# Designing a nanobody against a Spartinivicinus DUF6916 family protein

The nanobody covers a surface of this DUF6916 family protein that is built mainly from β-strands. Valine, leucine, isoleucine and phenylalanine side chains give it a hydrophobic character, with polar and charged groups alongside. The structures and binding outcomes described here all come from computation, not from measurement.

Target sequence: MLATLTHQDFNKEINTPFIIKTNKSELILELAEVKVLRKAQGENQRDQFSLLFKGDAECFLPQQIYQLNHEIMGELSLFLVPVGRDHQSDHIQEGAYLYEAVFT

Starting nanobody: QVQLQESGGGLVQAGGSLRLSCAASGSISSFFLTGWYRQAPGKEREFVAGIFNFDYTIYADSVKGRFTISRDNDTVYLQMNSLKPEDTAVYYCAAIEAEGGAAGEATEYWGQGTQVTVSS

At the start, the binder's Phe32 and Leu33 in CDR1 and Ile96 in CDR3 gather around target Phe79. Its CDR2 aromatics, Phe52, Phe54 and Tyr56, all touch target Val102. The framework takes part too: binder Tyr37, Phe47, Ile58 and Asp61 between them reach target Gln63, Val81, Val83 and Gly84.

Residues are numbered sequentially along each chain, not by an antibody scheme. Each trial mutates the best design so far, called the parent, and is compared with it.

## 1. Y56D

Y56D, in CDR2, is predicted to be very harmful. The parent's tyrosine lies against target Leu37 and Val102 and hydrogen-bonds to Glu100, whereas the mutant cannot be placed reliably on the target. Aspartate probably fails twice over, removing a broad ring and bringing a negative charge near a glutamate. The parent stays.

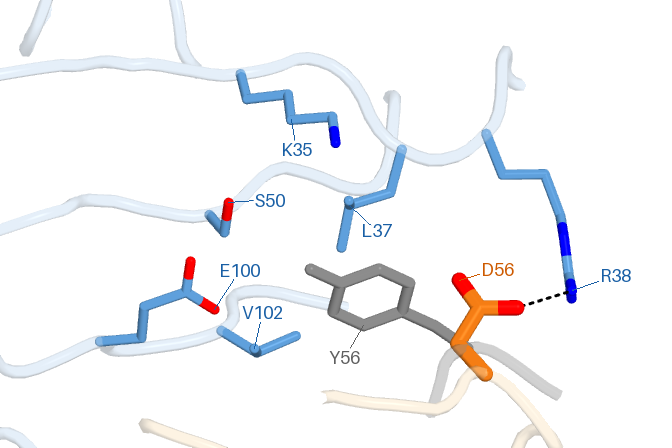
Y56D, with the old side chain in gray, the new one in orange and target residues, including Leu37, Glu100 and Val102, in blue. Dashes in these pictures mark polar contacts in a single prediction; the description keeps to bonds found in a majority of the models.

## 2. G101A

With G101A in CDR3, computed binding goes up, and this design becomes the parent. The glycine only grazes target Val102 and Thr104. The alanine forms backbone-to-backbone hydrogen bonds with target Phe79 and Val102, and nestles against the target's own Ala101, Val102 and Phe103. Binder Leu33 loses its contact with target Phe79.

A methyl group cannot make hydrogen bonds itself. Alanine is less flexible than glycine, however, and may hold the loop in a shape that lets the backbones pair.

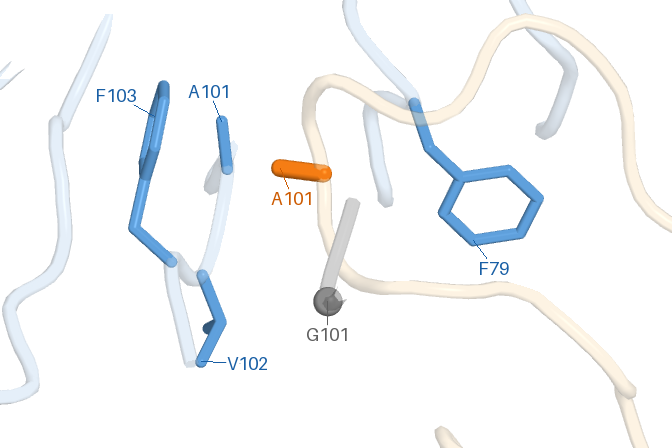
G101A beside target Phe79, Ala101, Val102 and Phe103, with the old binder laid onto the new pose.

## 3. G100N+G104I

The CDR3 pair G100N+G104I is predicted to be harmless but brings no clear gain, so the parent is kept. Binder position 100 remains at the fringe of target Val102 and its neighbors, and position 104 only brushes target Ile65, before and after. A backbone hydrogen bond appears between binder Glu99 and target Thr104, but neither new side chain finds a firm contact.

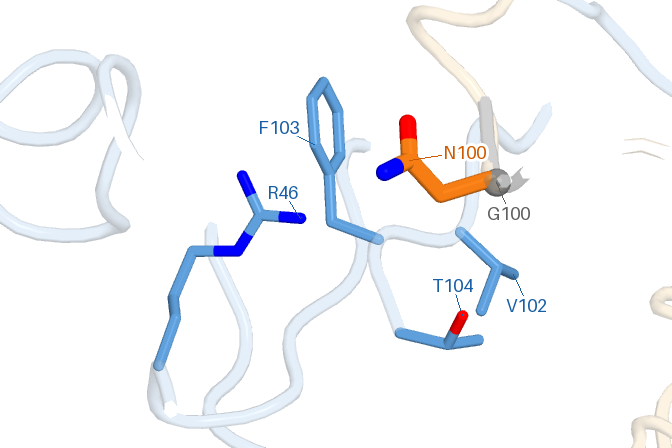
G100N near target Arg46, Val102, Phe103 and Thr104.

## 4. F54N+A106I

F54N+A106I outperforms the parent in silico, and both mutations are carried forward. In CDR2, Phe54 spreads over target Leu37, Arg38, Gln48, Val102 and Thr104. Asn54 covers only Gln48 and Thr104 but hydrogen-bonds to Gln48, while its neighbor Asn53 gains a hydrogen bond to target Thr104. Binder Phe32 loses touch with that threonine.

In CDR3, Ala106 touches target Phe79, and the larger isoleucine reaches Ile65 as well. The gain could come from polar pairing, added hydrophobic packing or both.

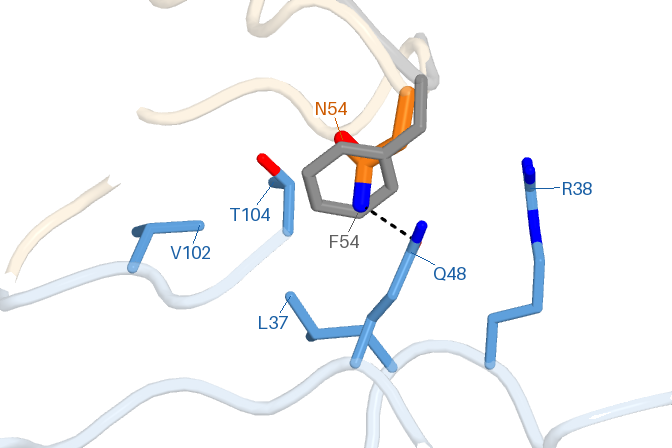
F54N among target Leu37, Arg38, Gln48, Val102 and Thr104.

## 5. N53L

N53L, in CDR2, gives a far poorer predicted binder and is dropped. Asn53 hydrogen-bonds to target Thr104, and with leucine no dependable binding pose emerges. The two side chains are similar in size, which suggests that the polar amide is what matters.

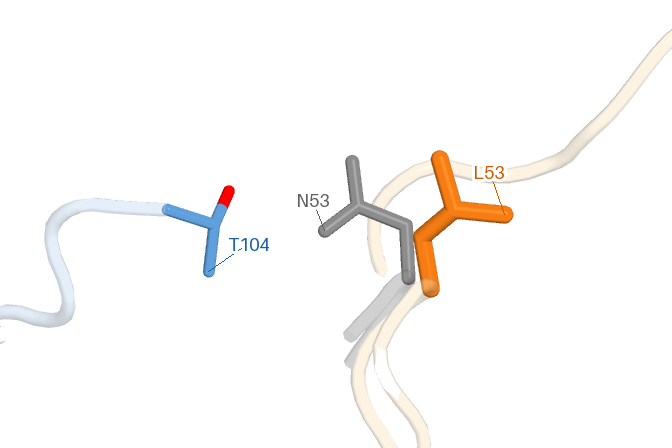
N53L next to target Thr104, with the variant laid onto the parent's pose.

## 6. F32L+I106L

Computed binding falls sharply with F32L+I106L, so the parent stands. In CDR1, Phe32 touches target Phe79 and Val102, but leucine keeps only Phe79. In CDR3, Leu106 retains the isoleucine's contacts with target Ile65 and Phe79 and adds Gln64.

Elsewhere, binder Ala101 loses its backbone bond to target Val102 and its packing against target Ala101, and binder Tyr56 loses a hydrogen bond to target Lys35. The ring at position 32 may brace CDR3, although this trial cannot separate the two mutations.

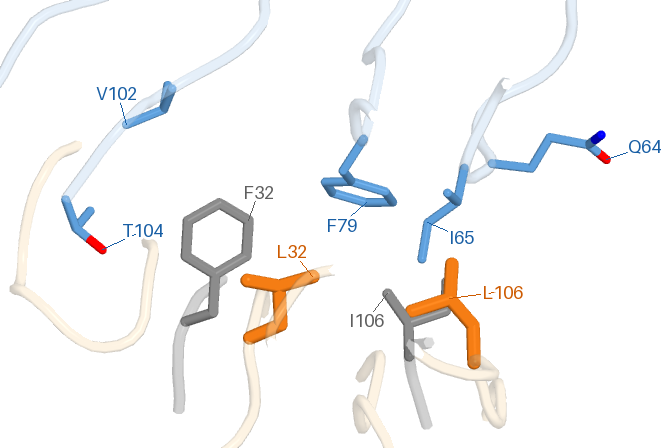
F32L+I106L with target Gln64, Ile65, Phe79 and Val102.

## 7. A101G

The reversion A101G underperforms in silico, and alanine is retained. Glycine gives up the backbone bonds to target Phe79 and Val102 along with the close packing around them, and binder Phe32 slips off target Phe79. This mirrors trial 2 and supports the idea that alanine seats this part of CDR3.

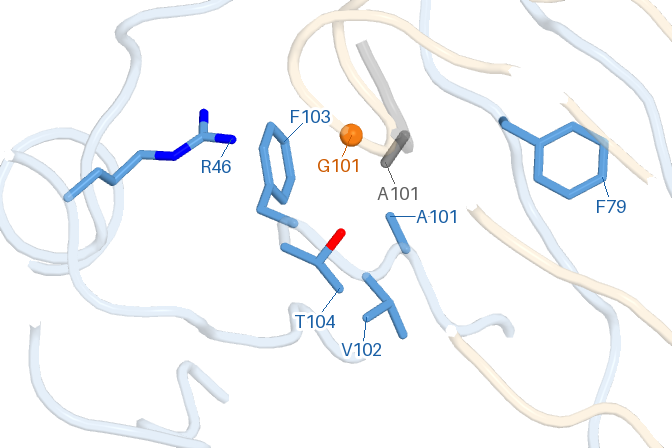
A101G with target Phe79, Ala101, Val102 and Phe103.

## 8. F52I+Y56W

The predicted effect of F52I+Y56W, both in CDR2, is strongly negative. In the parent, which stays, Phe52 rests on target Val102, while Tyr56 covers target Leu37 and Val102 and hydrogen-bonds to Lys35 and Glu100. The mutant has no trustworthy pose. Both replacements are hydrophobic, so altered shape or the missing hydroxyl may be responsible.

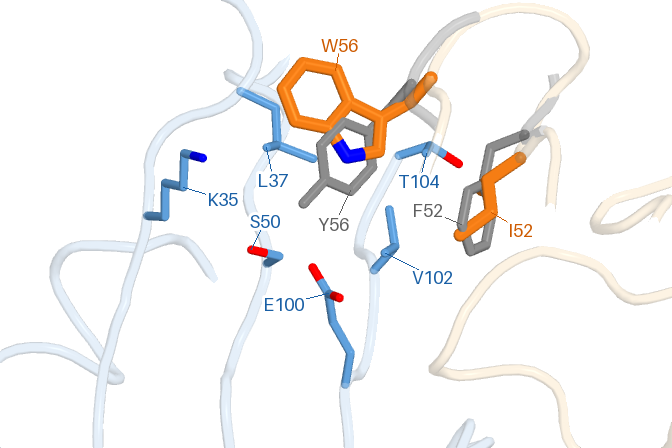
F52I+Y56W with target Lys35, Leu37, Glu100 and Val102.

## 9. I106Y

I106Y leaves computed binding about where it is, and the parent keeps isoleucine. Either side chain lies against target Ile65 and Phe79. This CDR3 site seems to have room for a ring without rewarding the extra bulk.

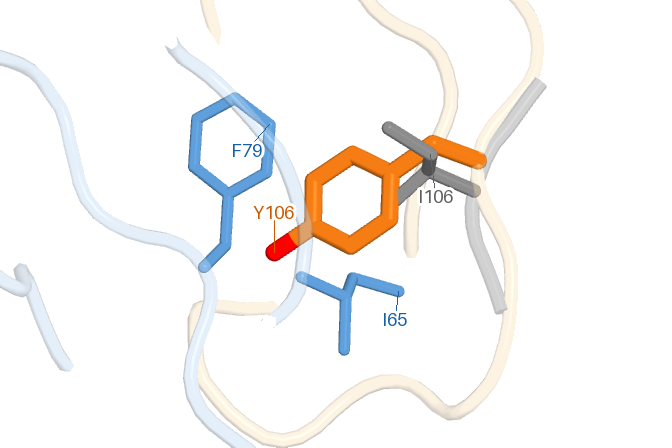
I106Y beside target Ile65 and Phe79.

## 10. F52T

F52T is predicted to be severely harmful and is discarded. Phe52 covers target Val102, and with threonine the binder finds no convincing placement. As a single mutation, this points directly to position 52, where a short, partly polar side chain probably cannot replace the ring's hydrophobic surface.

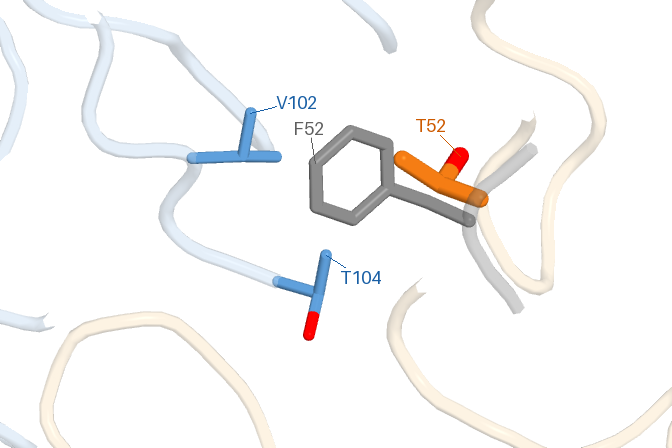
F52T near target Val102 and Thr104.

## 11. Y56W+G104Q

Y56W+G104Q underperforms the parent by a wide margin in silico and is not kept. The mutant's pose is too uncertain for its contacts to be read. Gly104 in CDR3 only skims target Ile65, so suspicion falls on position 56, where the bulkier tryptophan lacks tyrosine's hydroxyl for bonding to target Lys35 and Glu100. Trial 8 fits that reading, but neither trial tests Y56W alone.

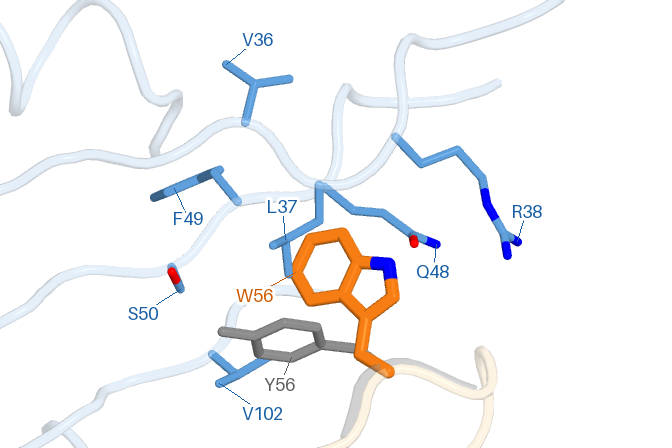
Y56W near target Leu37, Arg38, Ser50 and Val102, with the variant laid onto the parent's pose.

## 12. F52V+A101Q

F52V+A101Q is a much poorer predicted binder, leaving the parent in place. Val52 still touches target Val102. Gln101 lies against target Leu78, Phe79, Val102 and Phe103, and bonds to the backbone of Phe79 and Val102, but alanine's backbone-to-backbone pairing is gone.

In CDR2, Asn53 and Asn54 lose their hydrogen bonds to target Thr104 and Gln48, while Asp55 gains a salt bridge to target Arg38. The new contacts apparently do not repay what is lost, and either mutation could be the cause.

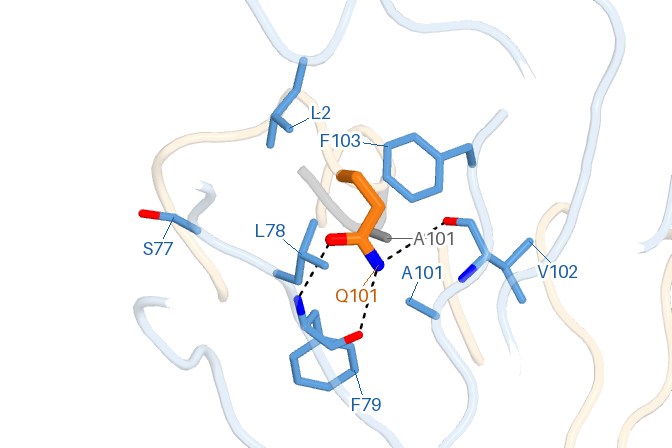
A101Q among target Leu78, Phe79, Val102 and Phe103.

## 13. G100N+G104I

On the current parent, G100N+G104I is predicted to be helpful, and both mutations are adopted. Where Gly100 hardly reaches the target, Asn100 now settles against target Phe103, as does binder Ala102. Binder Asp61 gains a hydrogen bond to the backbone of target Arg85. Position 104 still makes only glancing contact with target Ile65.

The contacts hint at Asn100 as the contributor without isolating it. The same pair is neutral in trial 3, before F54N+A106I, so its value appears to depend on the surrounding sequence.

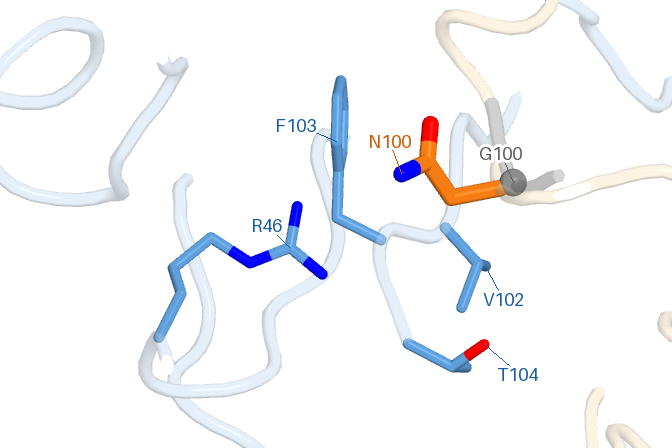
G100N with target Arg46, Val102, Phe103 and Thr104.

## 14. N53F+N54P

Computed binding goes down with N53F+N54P, and the parent is unchanged. The two asparagines hydrogen-bond to target Thr104 and Gln48, whereas their replacements scarcely meet the surface. Binder Tyr56 also loses its bond to target Glu100, and framework Ile58 and Asp61 lose interactions with target Val81 and Val83.

New contacts from binder Glu44 to target Phe60 and binder Asp55 to target Arg38 do not compensate. Removing both amides while proline constrains the backbone may shift the whole pose.

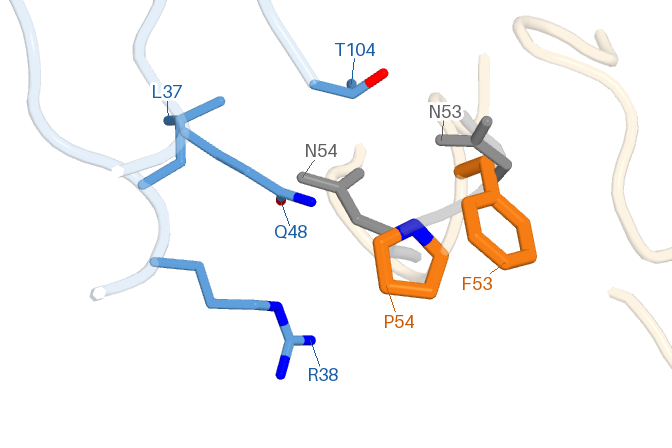
N53F+N54P near target Leu37, Arg38, Gln48 and Thr104.

## 15. N53W

N53W has a large negative predicted effect and is set aside. Tryptophan trades the hydrogen bond to target Thr104 for a faint touch, and more distant interactions with target Lys35, Arg85 and Phe103 are lost. Together with the leucine and phenylalanine variants, this suggests that hydrophobic bulk cannot stand in for Asn53.

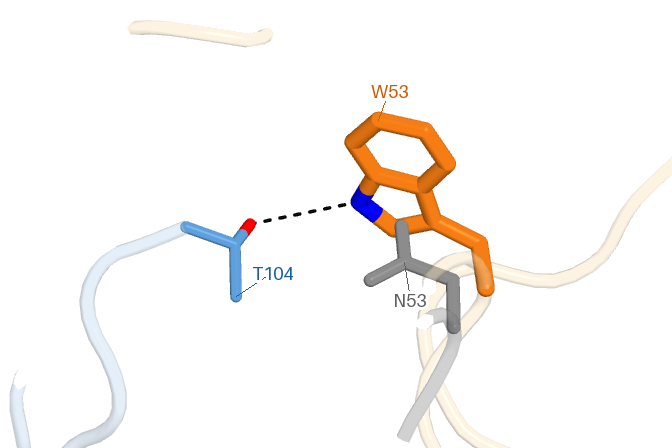
N53W beside target Thr104.

## 16. F52V+N54I

With F52V+N54I, computed binding drops steeply, so neither mutation is kept. Val52 stays on target Val102, but Ile54 makes no lasting contact where asparagine bonds to target Gln48. Binder Asn53 gains packing against target Thr104, while Tyr56 loses its bond to target Lys35 and Ile58 leaves target Val81. Every variant lacking Phe52 fares much worse, so the missing ring is a plausible cause, though the lost amide may add to it.

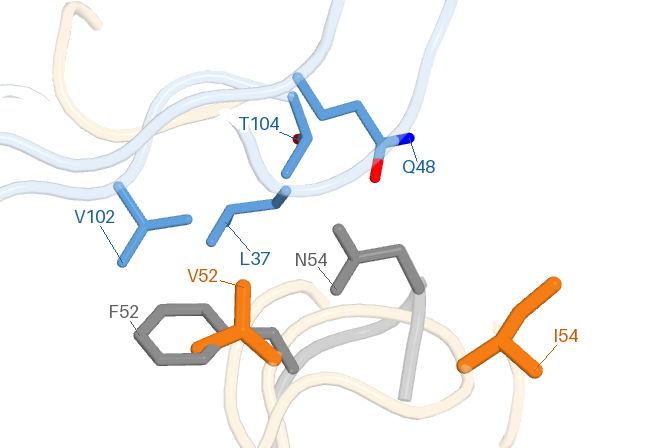
F52V+N54I with target Leu37, Gln48, Val102 and Thr104.

## 17. F32Y

F32Y, in CDR1, is a better predicted binder and becomes the parent. Tyrosine keeps the phenylalanine's contact with target Phe79, adds packing against Val102 and hydrogen-bonds to that residue's backbone. Binder Asp61 loses its bond to target Arg85. The added hydroxyl probably helps by satisfying a backbone polar group while the ring stays on its hydrophobic partner.

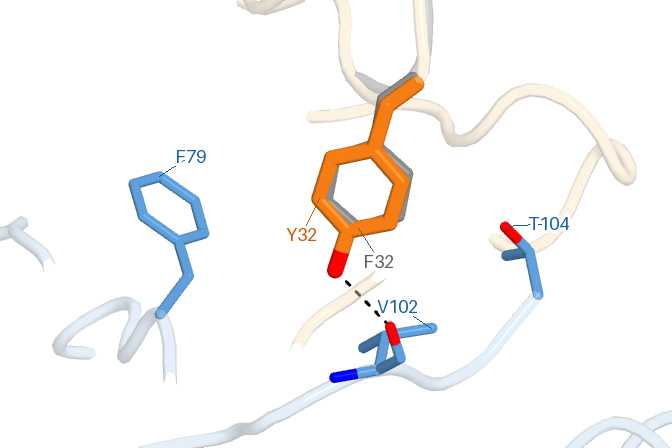
F32Y with target Phe79, Val102 and Thr104.

## The final design and what the target favors

The best design overall comes from trial 17. It carries F32Y+F54N+G100N+G101A+G104I+A106I and is a far better predicted binder than the starting nanobody, with a confidently modelled interface.

Final sequence: QVQLQESGGGLVQAGGSLRLSCAASGSISSFYLTGWYRQAPGKEREFVAGIFNNDYTIYADSVKGRFTISRDNDTVYLQMNSLKPEDTAVYYCAAIEAENAAAIEITEYWGQGTQVTVSS

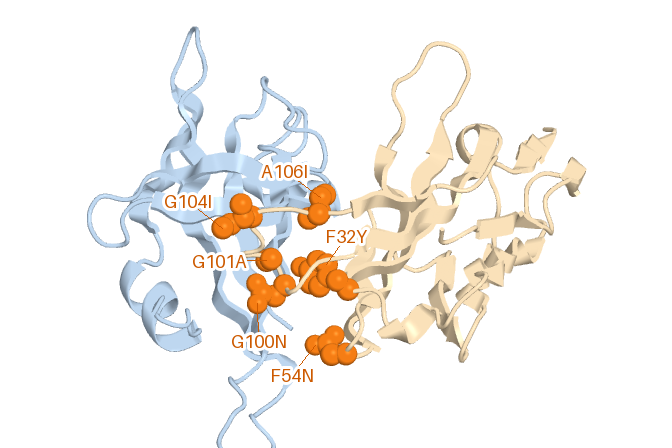
The final complex, with the target in pale blue, the binder in pale orange and side chains that differ from the start as orange spheres.

The predictions favor a binder that covers target Phe79 and Val102 with aromatic rings and makes hydrogen bonds around them. That means Tyr32 reaching the target's backbone, Phe52 on target Val102, and Tyr56 spanning target Leu37, Val102 and Glu100. Position 101 does best with alanine, whose backbone pairs with the target's, and position 106 accepts isoleucine or tyrosine against target Ile65 and Phe79.

Near target Thr104, Gln48 and Phe103, the favored design uses small polar asparagines at positions 53, 54 and 100, with the firmest evidence for Asn53. Its framework contacts with target Gln63, Val81 and Val83 persist from the start, though no trial tests them directly.

The predictions disfavor removing the ring at 52, aspartate at 56, hydrophobic replacements at 53 and glycine at 101. Leucine at 32 or 106, proline or isoleucine at 54, tryptophan at 56 and glutamine at 101 also warrant caution, although each appears only alongside another mutation.